# Reading a nanobody interface on SUKH-1, one mutant at a time

A histidine in a surface loop is the most distinctive residue of this site: its flat ring is polar enough to hydrogen-bond, yet broad enough for other side chains to rest against. It belongs to the SMI1/KNR4 family protein SUKH-1 from Actinomycetes, of which the sequence below may be a single domain. The binder is a nanobody. All structures and binding effects described here are computed, not measured.

Target sequence: MLTDDWLVEWATLLDGATARALRDVVSTYPFEAGEHRIGPATPTADLDGLPPWLPPDLVALHRAVGPVSLPDIGNGWFLHPAADVHTEPDRIADPFEAAVVVFGGDGGGDLYALTLDDGRVLRLADASYLGGVYEGPGIQVVADDLRDFLERLLRAVEAFGDRGRIVGL

Starting nanobody, the first baseline: QVQLVETGGGLVQAGGSLRLSCATSGFGYGISKSGWYRQAPGKERELVASIKESLRTEYADSVKGRFTISRDNAKNTISLEMNSLKPDDTAVYYCNIKGMFEEEGDNWGQGTQVTVSS

Co-folded model of the target and the binder:
């Protein structure tokens, strides 16, 4: 279970890694960098409106950190705001057949979802969505839980800042 | 500078089809939701269809089963496929994008006319 202290430290480290990537890599691009933001944390009134089925770790992420938008880091990294949470969970088609909540994505159109049964993180690559169901050939597990995913995201941002290396999750 | 340019409007007979497209550019931030709105003469602008970054869609009751919204991130386009068009669908159609952060606000295109004849 994610703590607020861990999440605030993660966000601080992510902010530093982002600043380094912007200074050392993105600044060399022939175009203006977009707006890179971490947070702000979701207000209590908005947290109270979240569905009761939402995984506790995702609620903690919204409470301690809020949305993340890093459009020029790698292909772009995004953790969606609480306001984008669906009122009903979605599902993954065969073979996973899991209830999920999408919480993020990247600039290439991949989505990231948390399974409600065991808290794994799936990447939904080139997925389609119809009638509450995601499906596609590129759906795969990319992290054991949300904490593991956030650690991997931080490492990807750090790696990008070192040599412009784009690292998958 | 954010720009949204609608295309694909025109005159079509009832029962016909049109596909609207919205080219988006100048975004240096994450998008929360994209949509199509319409406004008929003397009426207020109304939501037609929206699509979240999570791909979840919402449709006005009057267009459910006839219209389909989609987004293509590679082409930076938002499309509205309109089938089984009715004279009541006659309106100016506007593309809209909402950023992830409240202060980024809504961004609107100039609109494209759709006219459905009997």

Numbering runs sequentially along each chain. The histidine is target H86. In the starting model, binder S54 and R56, both in CDR2, hydrogen-bond to it, and R56 also forms a salt bridge with target D90. Between them, binder L55 lies against target L111 and Y129. CDR1 contributes backbone hydrogen bonds from G28 to target E35 and from G30 to target S69, while S32 hydrogen-bonds to target D84. In CDR3, M100 and F101 cover a largely nonpolar patch that includes target F78 and P67, and E103 pairs with target R37.

## 1. S54G + L55D

This double mutant in CDR2 is predicted to destabilize the complex strongly, so the baseline stands. In the baseline, S54 hydrogen-bonds to target H86, touches V102 and makes a backbone hydrogen bond to Y134; L55 rests on target L111 and Y129. The mutant's model is too uncertain to show what replaces these contacts. A likely factor is the negative charge that L55D brings to a nonpolar contact, but the two substitutions are not separated.

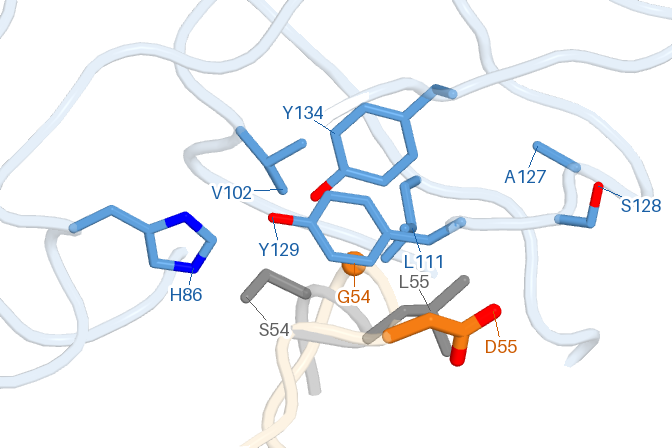
S54G + L55D laid onto the earlier design's pose, old side chains gray, new ones orange, and target residues including H86, L111 and Y129 blue. Each close-up shows one of several predicted models, with close polar atoms joined by dashes; some don't hold up in repeat predictions, and the text doesn't count them.

## 2. Y29I

The predicted effect of this CDR1 substitution is negative, and the baseline is kept. Y29 only grazes target S69, P71 and F78, and I29 has no lasting contact with the target. Nearby, G30 and S32 lose their hydrogen bonds to target S69 and D84, although binder K33 gains a salt bridge with D84. Isoleucine lacks the tyrosine's ring and hydroxyl, but contacts this slight do not establish why the mutant ranks worse.

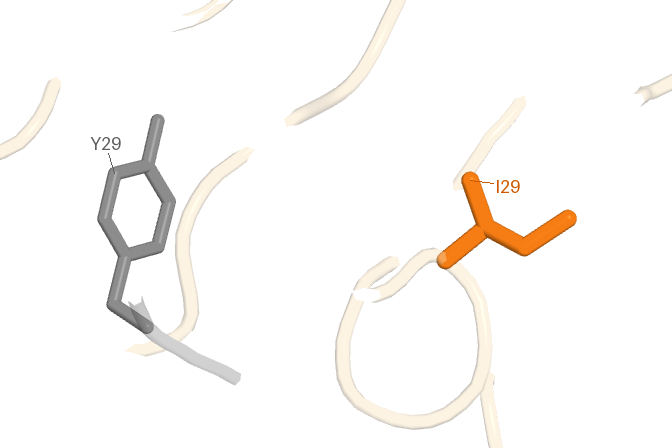
Y29I, with the old binder laid onto the new pose; no target residue is close enough to be drawn.

## 3. S32T

This CDR1 substitution is predicted to be neutral; the baseline does not change. S32 hydrogen-bonds to target D84, at the edge of a helix, and T32 does the same. The shared hydroxyl probably explains the tolerance, with threonine's extra methyl adding no evident benefit.

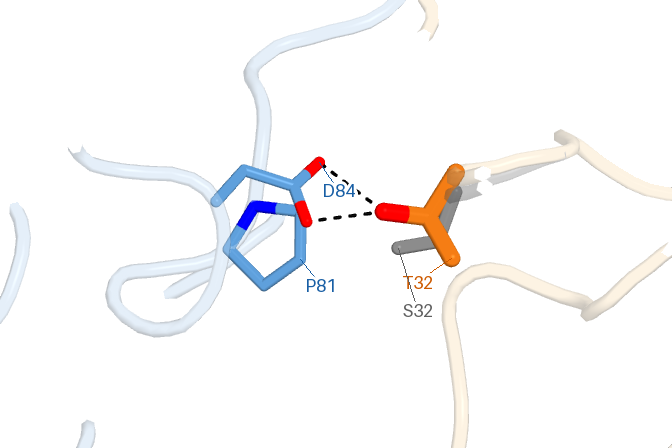
S32T beside target P81 and D84.

## 4. E53M

Replacing this CDR2 glutamate has no clear predicted effect, and the baseline remains in place. E53 makes only slight contact with target H80 and L111, whereas M53 settles against F78 and H80. Methionine suits the nonpolar surface of F78, but the added contact brings no predicted gain.

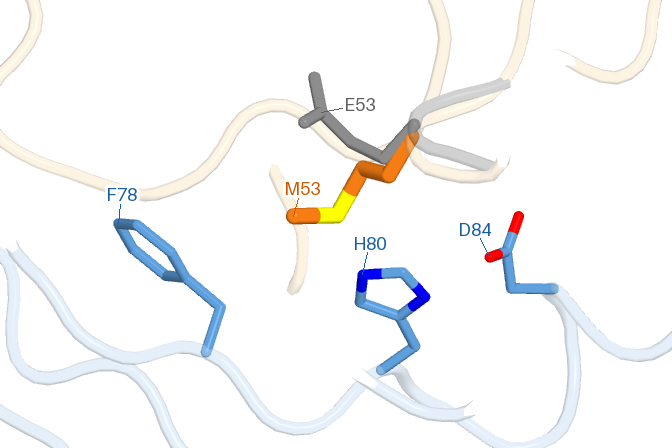
E53M near target F78, H80 and D84.

## 5. G30A

This small CDR1 substitution is predicted to diminish binding, so glycine stays in the baseline. G30 makes a backbone hydrogen bond to target S69; A30 loses it and touches F78 instead. Binder M100 also leaves S69 and F78 for target H80. The inference is that even a methyl group is poorly accommodated here, and its new nonpolar contact does not compensate.

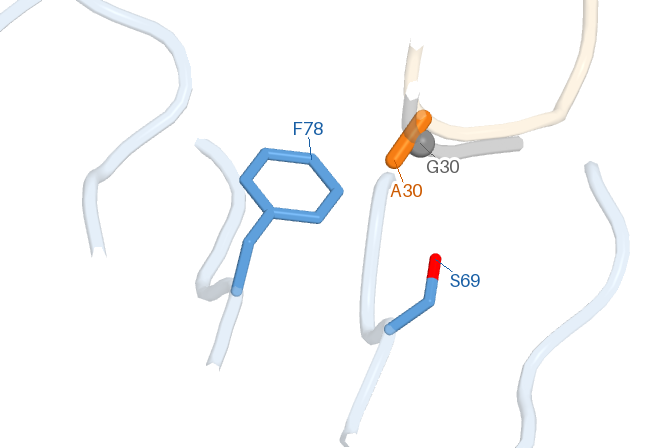
G30A beside target S69 and F78.

## 6. G30A + S32A

The double mutant ranks worse than the baseline, which is retained. A30 again exchanges the backbone hydrogen bond to target S69 for contact with F78. A32 has no hydroxyl, loses the hydrogen bond to target D84 and merely brushes that residue. G30A alone also ranks worse, so the pair does not reveal a separate cost for S32A.

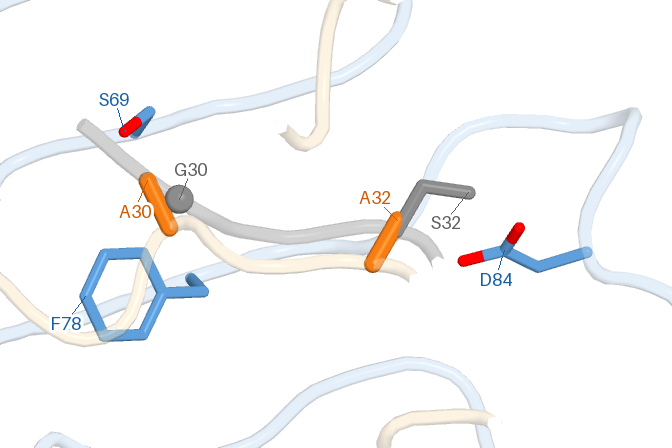
G30A + S32A with target S69, F78 and D84.

## 7. S32Y

This much larger CDR1 side chain is predicted to be neutral, leaving the baseline as it was. Y32 keeps the hydrogen bond to target D84 and spreads over H80, P81 and D84. Binder K52 gains a salt bridge with D84, but G30 loses its backbone hydrogen bond to S69. Like threonine, tyrosine retains a hydroxyl, which plausibly preserves the key polar contact; the wider contact surface earns no predicted advantage.

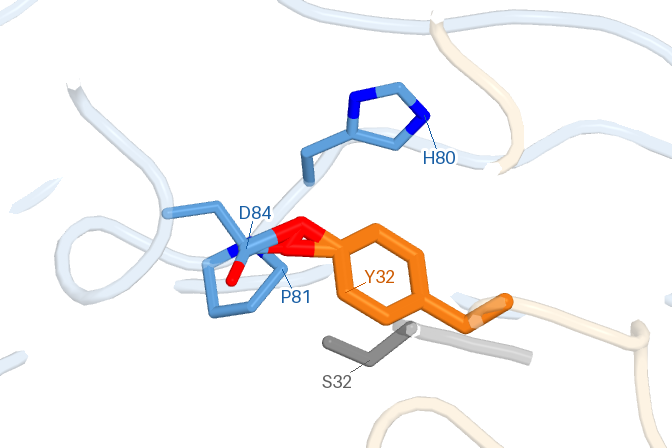
S32Y with target H80, P81 and D84.

## 8. Y29G

Removing the tyrosine side chain is predicted to be beneficial, and Y29G enters the baseline. Y29 only skims target S69, P71 and F78, and G29 remains just as lightly in touch with them. The large ring therefore seems dispensable at this CDR1 position, but the nearly unchanged contacts do not explain why its removal should help.

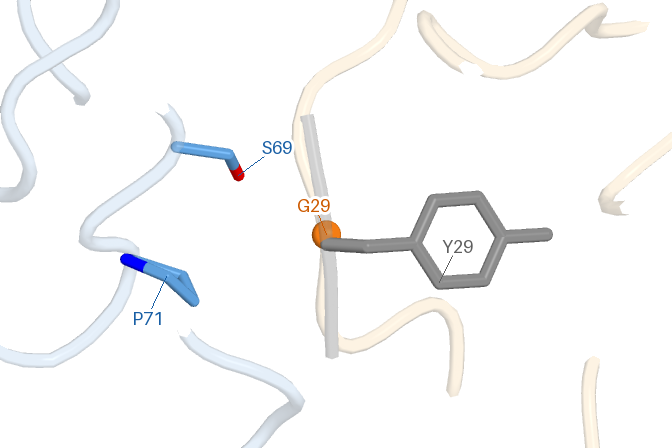
Y29G near target S69 and P71.

## 9. G30S + L55P

Tested on the Y29G baseline, this pair ranks far worse and is not carried forward. G30 supplies the backbone hydrogen bond to target S69, while L55 lies against L111, Y129 and Y134. No reliable arrangement is predicted for either replacement. Proline restricts the backbone and offers a different nonpolar shape, a possible source of trouble, but G30S may contribute too.

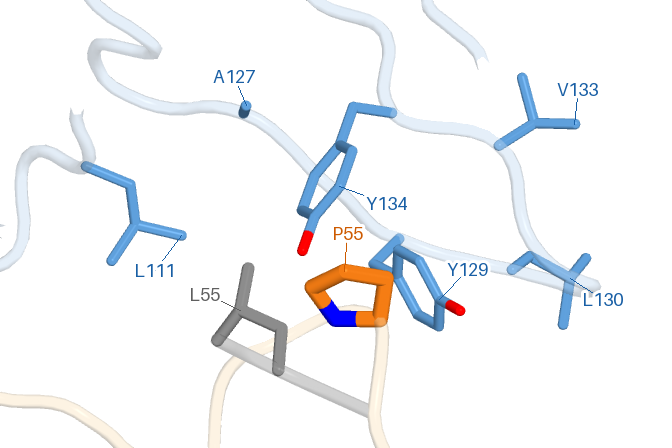
L55P laid onto the earlier design's pose, with target residues including L111, Y129 and Y134.

## 10. G30A + R56H

The predicted effect of this mutant is negative, and the Y29G baseline is kept. A30 once more gives up the backbone hydrogen bond to target S69 for contact with F78. In CDR2, R56 lies on target H86 and Y129; H56 touches both and D90, with hydrogen bonds to all three. Elsewhere, binder G28 loses its bond to E35 and S54 its bond to H86. The rich contacts of H56 do not rescue the pair, though its own effect remains unresolved.

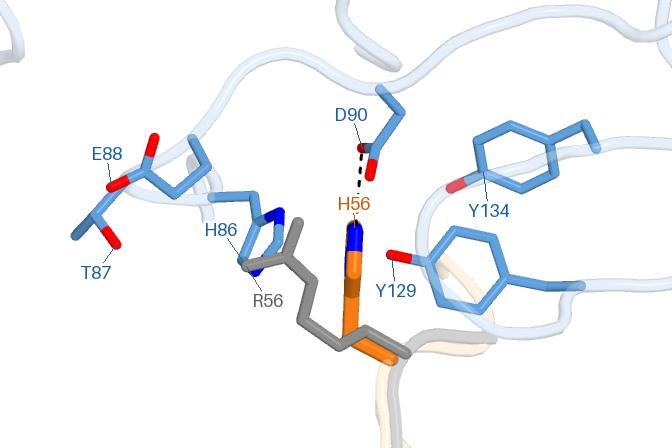
R56H among target residues including H86, D90 and Y129.

## 11. R56Y

This CDR2 substitution is predicted to leave binding essentially unchanged, so arginine stays in the baseline. Both R56 and Y56 rest on target H86 and Y129, although binder L55 loses its contact with Y134. Tyrosine's broad aromatic ring probably substitutes for the arginine's contact surface here, even without its positive charge.

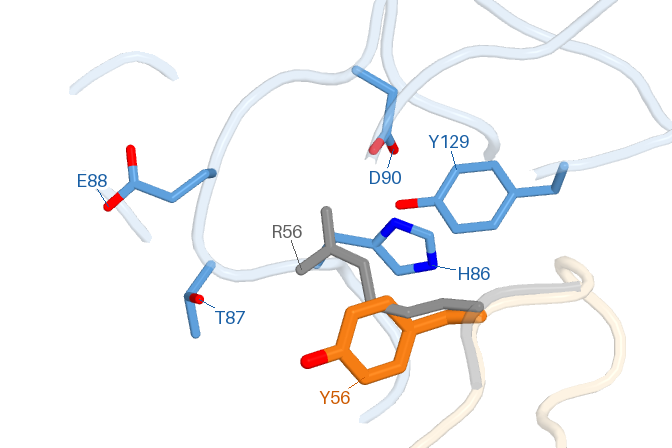
R56Y beside target residues including H86, D90 and Y129.

## 12. G30D + F101Y

The pair is predicted to be strongly deleterious; neither substitution is adopted. D30 loses the backbone hydrogen bond to target S69 and sits against F78. In CDR3, Y101 keeps F101's contacts with target R37 and P67, loses S69, and hydrogen-bonds to the backbone of G39. The bond from binder G28 to E35 also disappears. A charged aspartate against nonpolar F78 is a plausible liability, but the effects of the two substitutions cannot be divided.

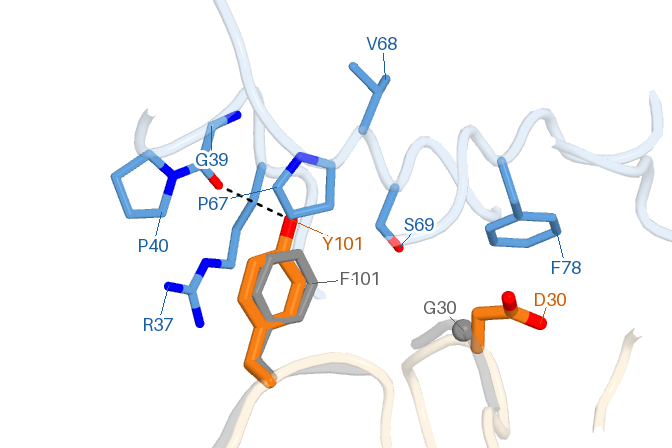
G30D + F101Y with target residues including R37, G39, P67 and F78.

## 13. G28A + F101H

This mutant ranks worse, and the Y29G baseline persists. A28 retains the backbone hydrogen bond to target E35 and adds contact with G34. H101 keeps R37 and P67, reaches V68, and hydrogen-bonds to S69 and to the backbone of G39. Against these gains, binder G30 loses its bond to S69, and M100 moves from S69 to H80. The contacts do not explain the net result or show which substitution causes it.

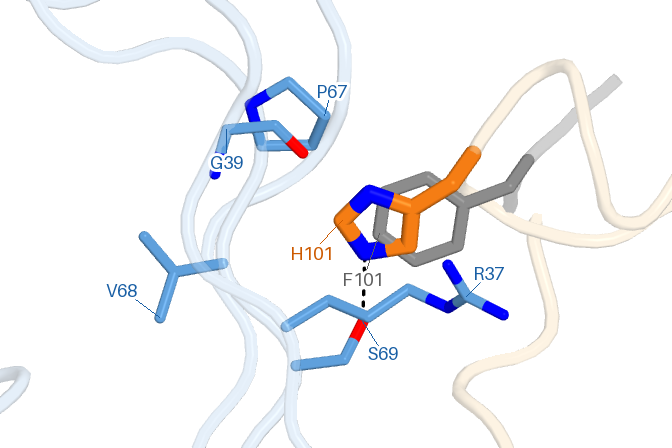
F101H near target R37, G39, P67, V68 and S69.

## 14. S34M + E103D

Together these substitutions are predicted to boost binding, and both join Y29G in the baseline. Neither S34 nor M34 has a lasting contact with the target. In CDR3, D103 preserves E103's salt bridge with target R37, as its negative charge would allow. Binder E53 gains a hydrogen bond to H80 and contacts with H80 and L111, while L55 loses Y134. No variant isolates either substitution, so the benefit belongs to the pair.

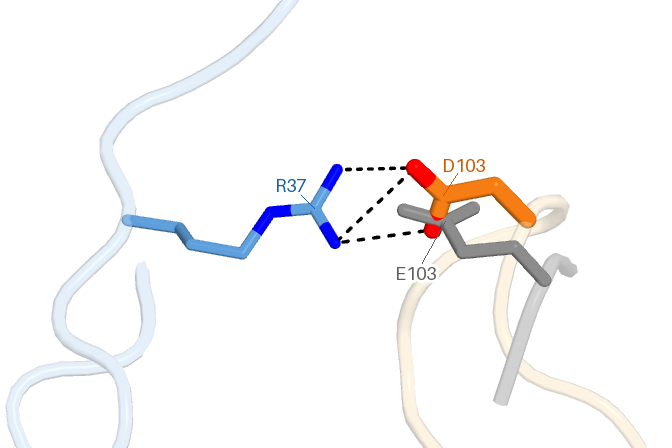
E103D opposite target R37.

## 15. L55P + R56Q

Against the new baseline, this CDR2 pair is predicted to destabilize the complex and is set aside. P55 still touches target Y129, as L55 does. R56 has a salt bridge with D90 and hydrogen bonds to H86, Y129 and the backbone of E88; Q56 retains only contact with H86. Uncharged glutamine cannot replace the salt bridge, a possible cost. Yet R56Y is neutral, so charge alone need not decide the outcome, and L55P may share the blame.

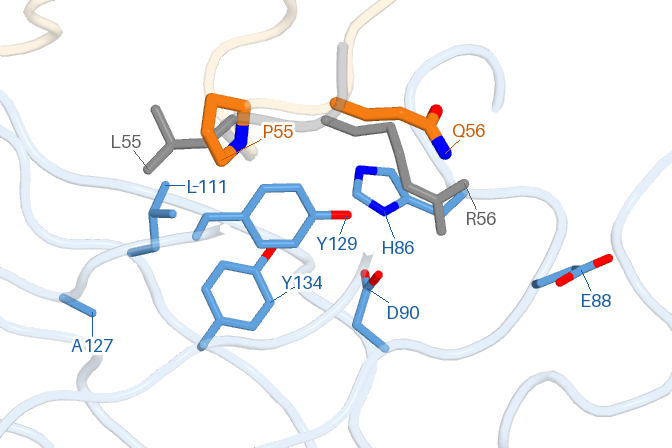
L55P + R56Q with target residues including H86, E88, D90 and Y129.

## 16. L55V

This single substitution ranks far worse, and leucine remains in the baseline. V55 still contacts target Y129, but neighboring S54 loses its hydrogen bond to H86 and its contact with V102. Binder E53 also switches its hydrogen bond from H80 to H86. Valine is nonpolar but smaller than leucine, so the likely inference is that this position needs leucine's fuller size as well as its character.

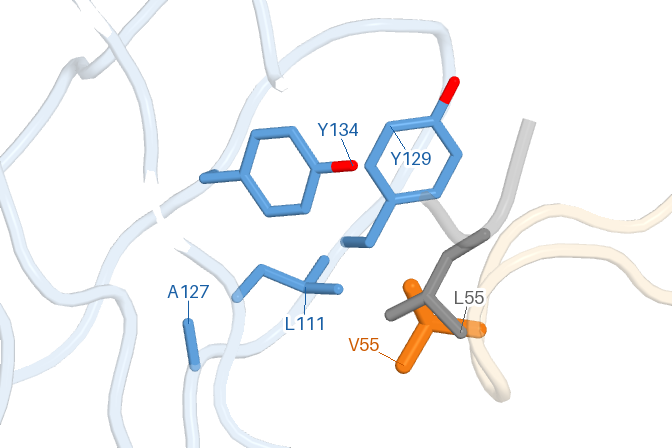
L55V beside target L111, A127, Y129 and Y134.

## 17. S54V + M100N

The predicted effect is strongly negative, and neither substitution is retained. S54 bonds to target H86 and Y134 and touches V102; M100 lies on S69, F78 and P81. The mutant gives no dependable model of their replacements. Valine removes a hydroxyl and asparagine puts a polar group on a largely nonpolar patch; either could contribute, but the pair cannot assign the loss.

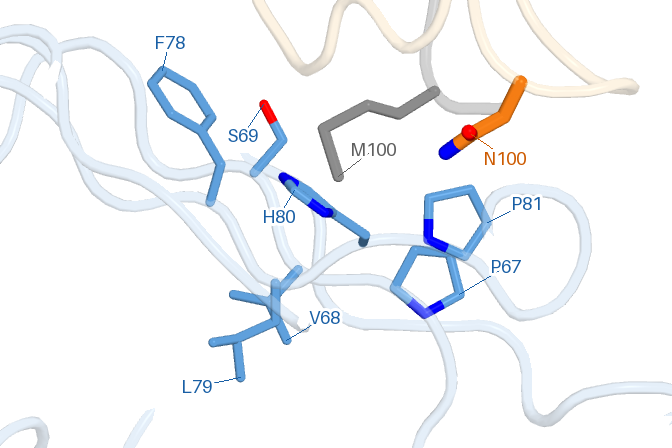
M100N laid onto the earlier design's pose, with target residues including S69, F78 and P81.

## 18. G29F + E102T

This pair is predicted to be deleterious, so the baseline again stays unchanged. G29 lightly touches target S69, P71 and F78, whereas F29 finds no lasting contact. T102 removes the negative charge that E102 holds near target D46, but that apparent relief brings no net gain. Binder S54 loses its bond to H86 and M100 its contact with P81. Another bulky side chain at position 29 coincides with a worse ranking, though E102T prevents a firm assignment.

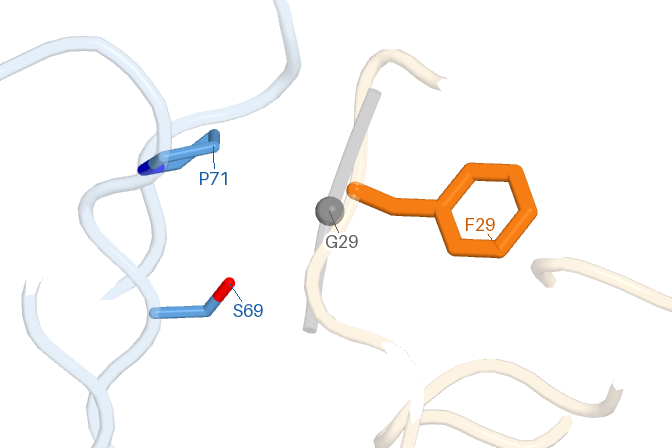
G29F near target S69 and P71.

## The overall best and what the target wants

The best-ranked design combines Y29G + S34M + E103D, and ranks far better than the starting nanobody in these predictions.

Final nanobody: QVQLVETGGGLVQAGGSLRLSCATSGFGGGISKMGWYRQAPGKERELVASIKESLRTEYADSVKGRFTISRDNAKNTISLEMNSLKPDDTAVYYCNIKGMFEDEGDNWGQGTQVTVSS

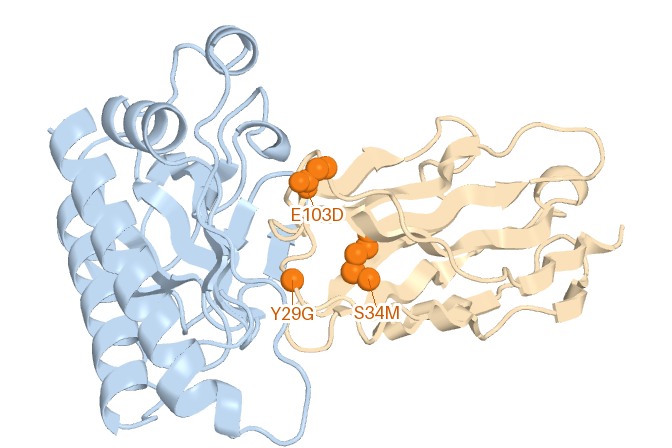
The whole final complex, target pale blue and binder pale orange, with the side chains that differ from the start as orange spheres.

The predictions favor a binder that keeps its CDR2 centered on target H86 and Y129. Position 55 wants leucine: valine alone is strongly unfavorable, and the pairs containing aspartate or proline also rank worse. Serine at 54 appears valuable for its links to H86 and Y134, though its replacements were tested only in pairs. Position 56 accepts arginine or tyrosine, both large enough to cover H86 and Y129; glutamine and histidine remain unresolved.

In CDR1, glycine is favored at 30, where alanine alone is unfavorable and every pair that replaces it ranks worse. Position 29 favors glycine over tyrosine, and bulky replacements offer no predicted gain. At 32, a hydroxyl-bearing side chain suits D84, with serine, threonine and tyrosine about equal.

In CDR3, the predictions favor keeping nonpolar M100 and F101 over the patch around S69, F78 and P67, although their substitutions were never isolated. An acidic residue at 103 suits R37. Position 53 tolerates glutamate or methionine. S34M is worth keeping alongside E103D, but its separate value is unknown. Above all, avoid shrinking L55, adding a side chain at G30, or counting new contacts as proof of stronger predicted binding.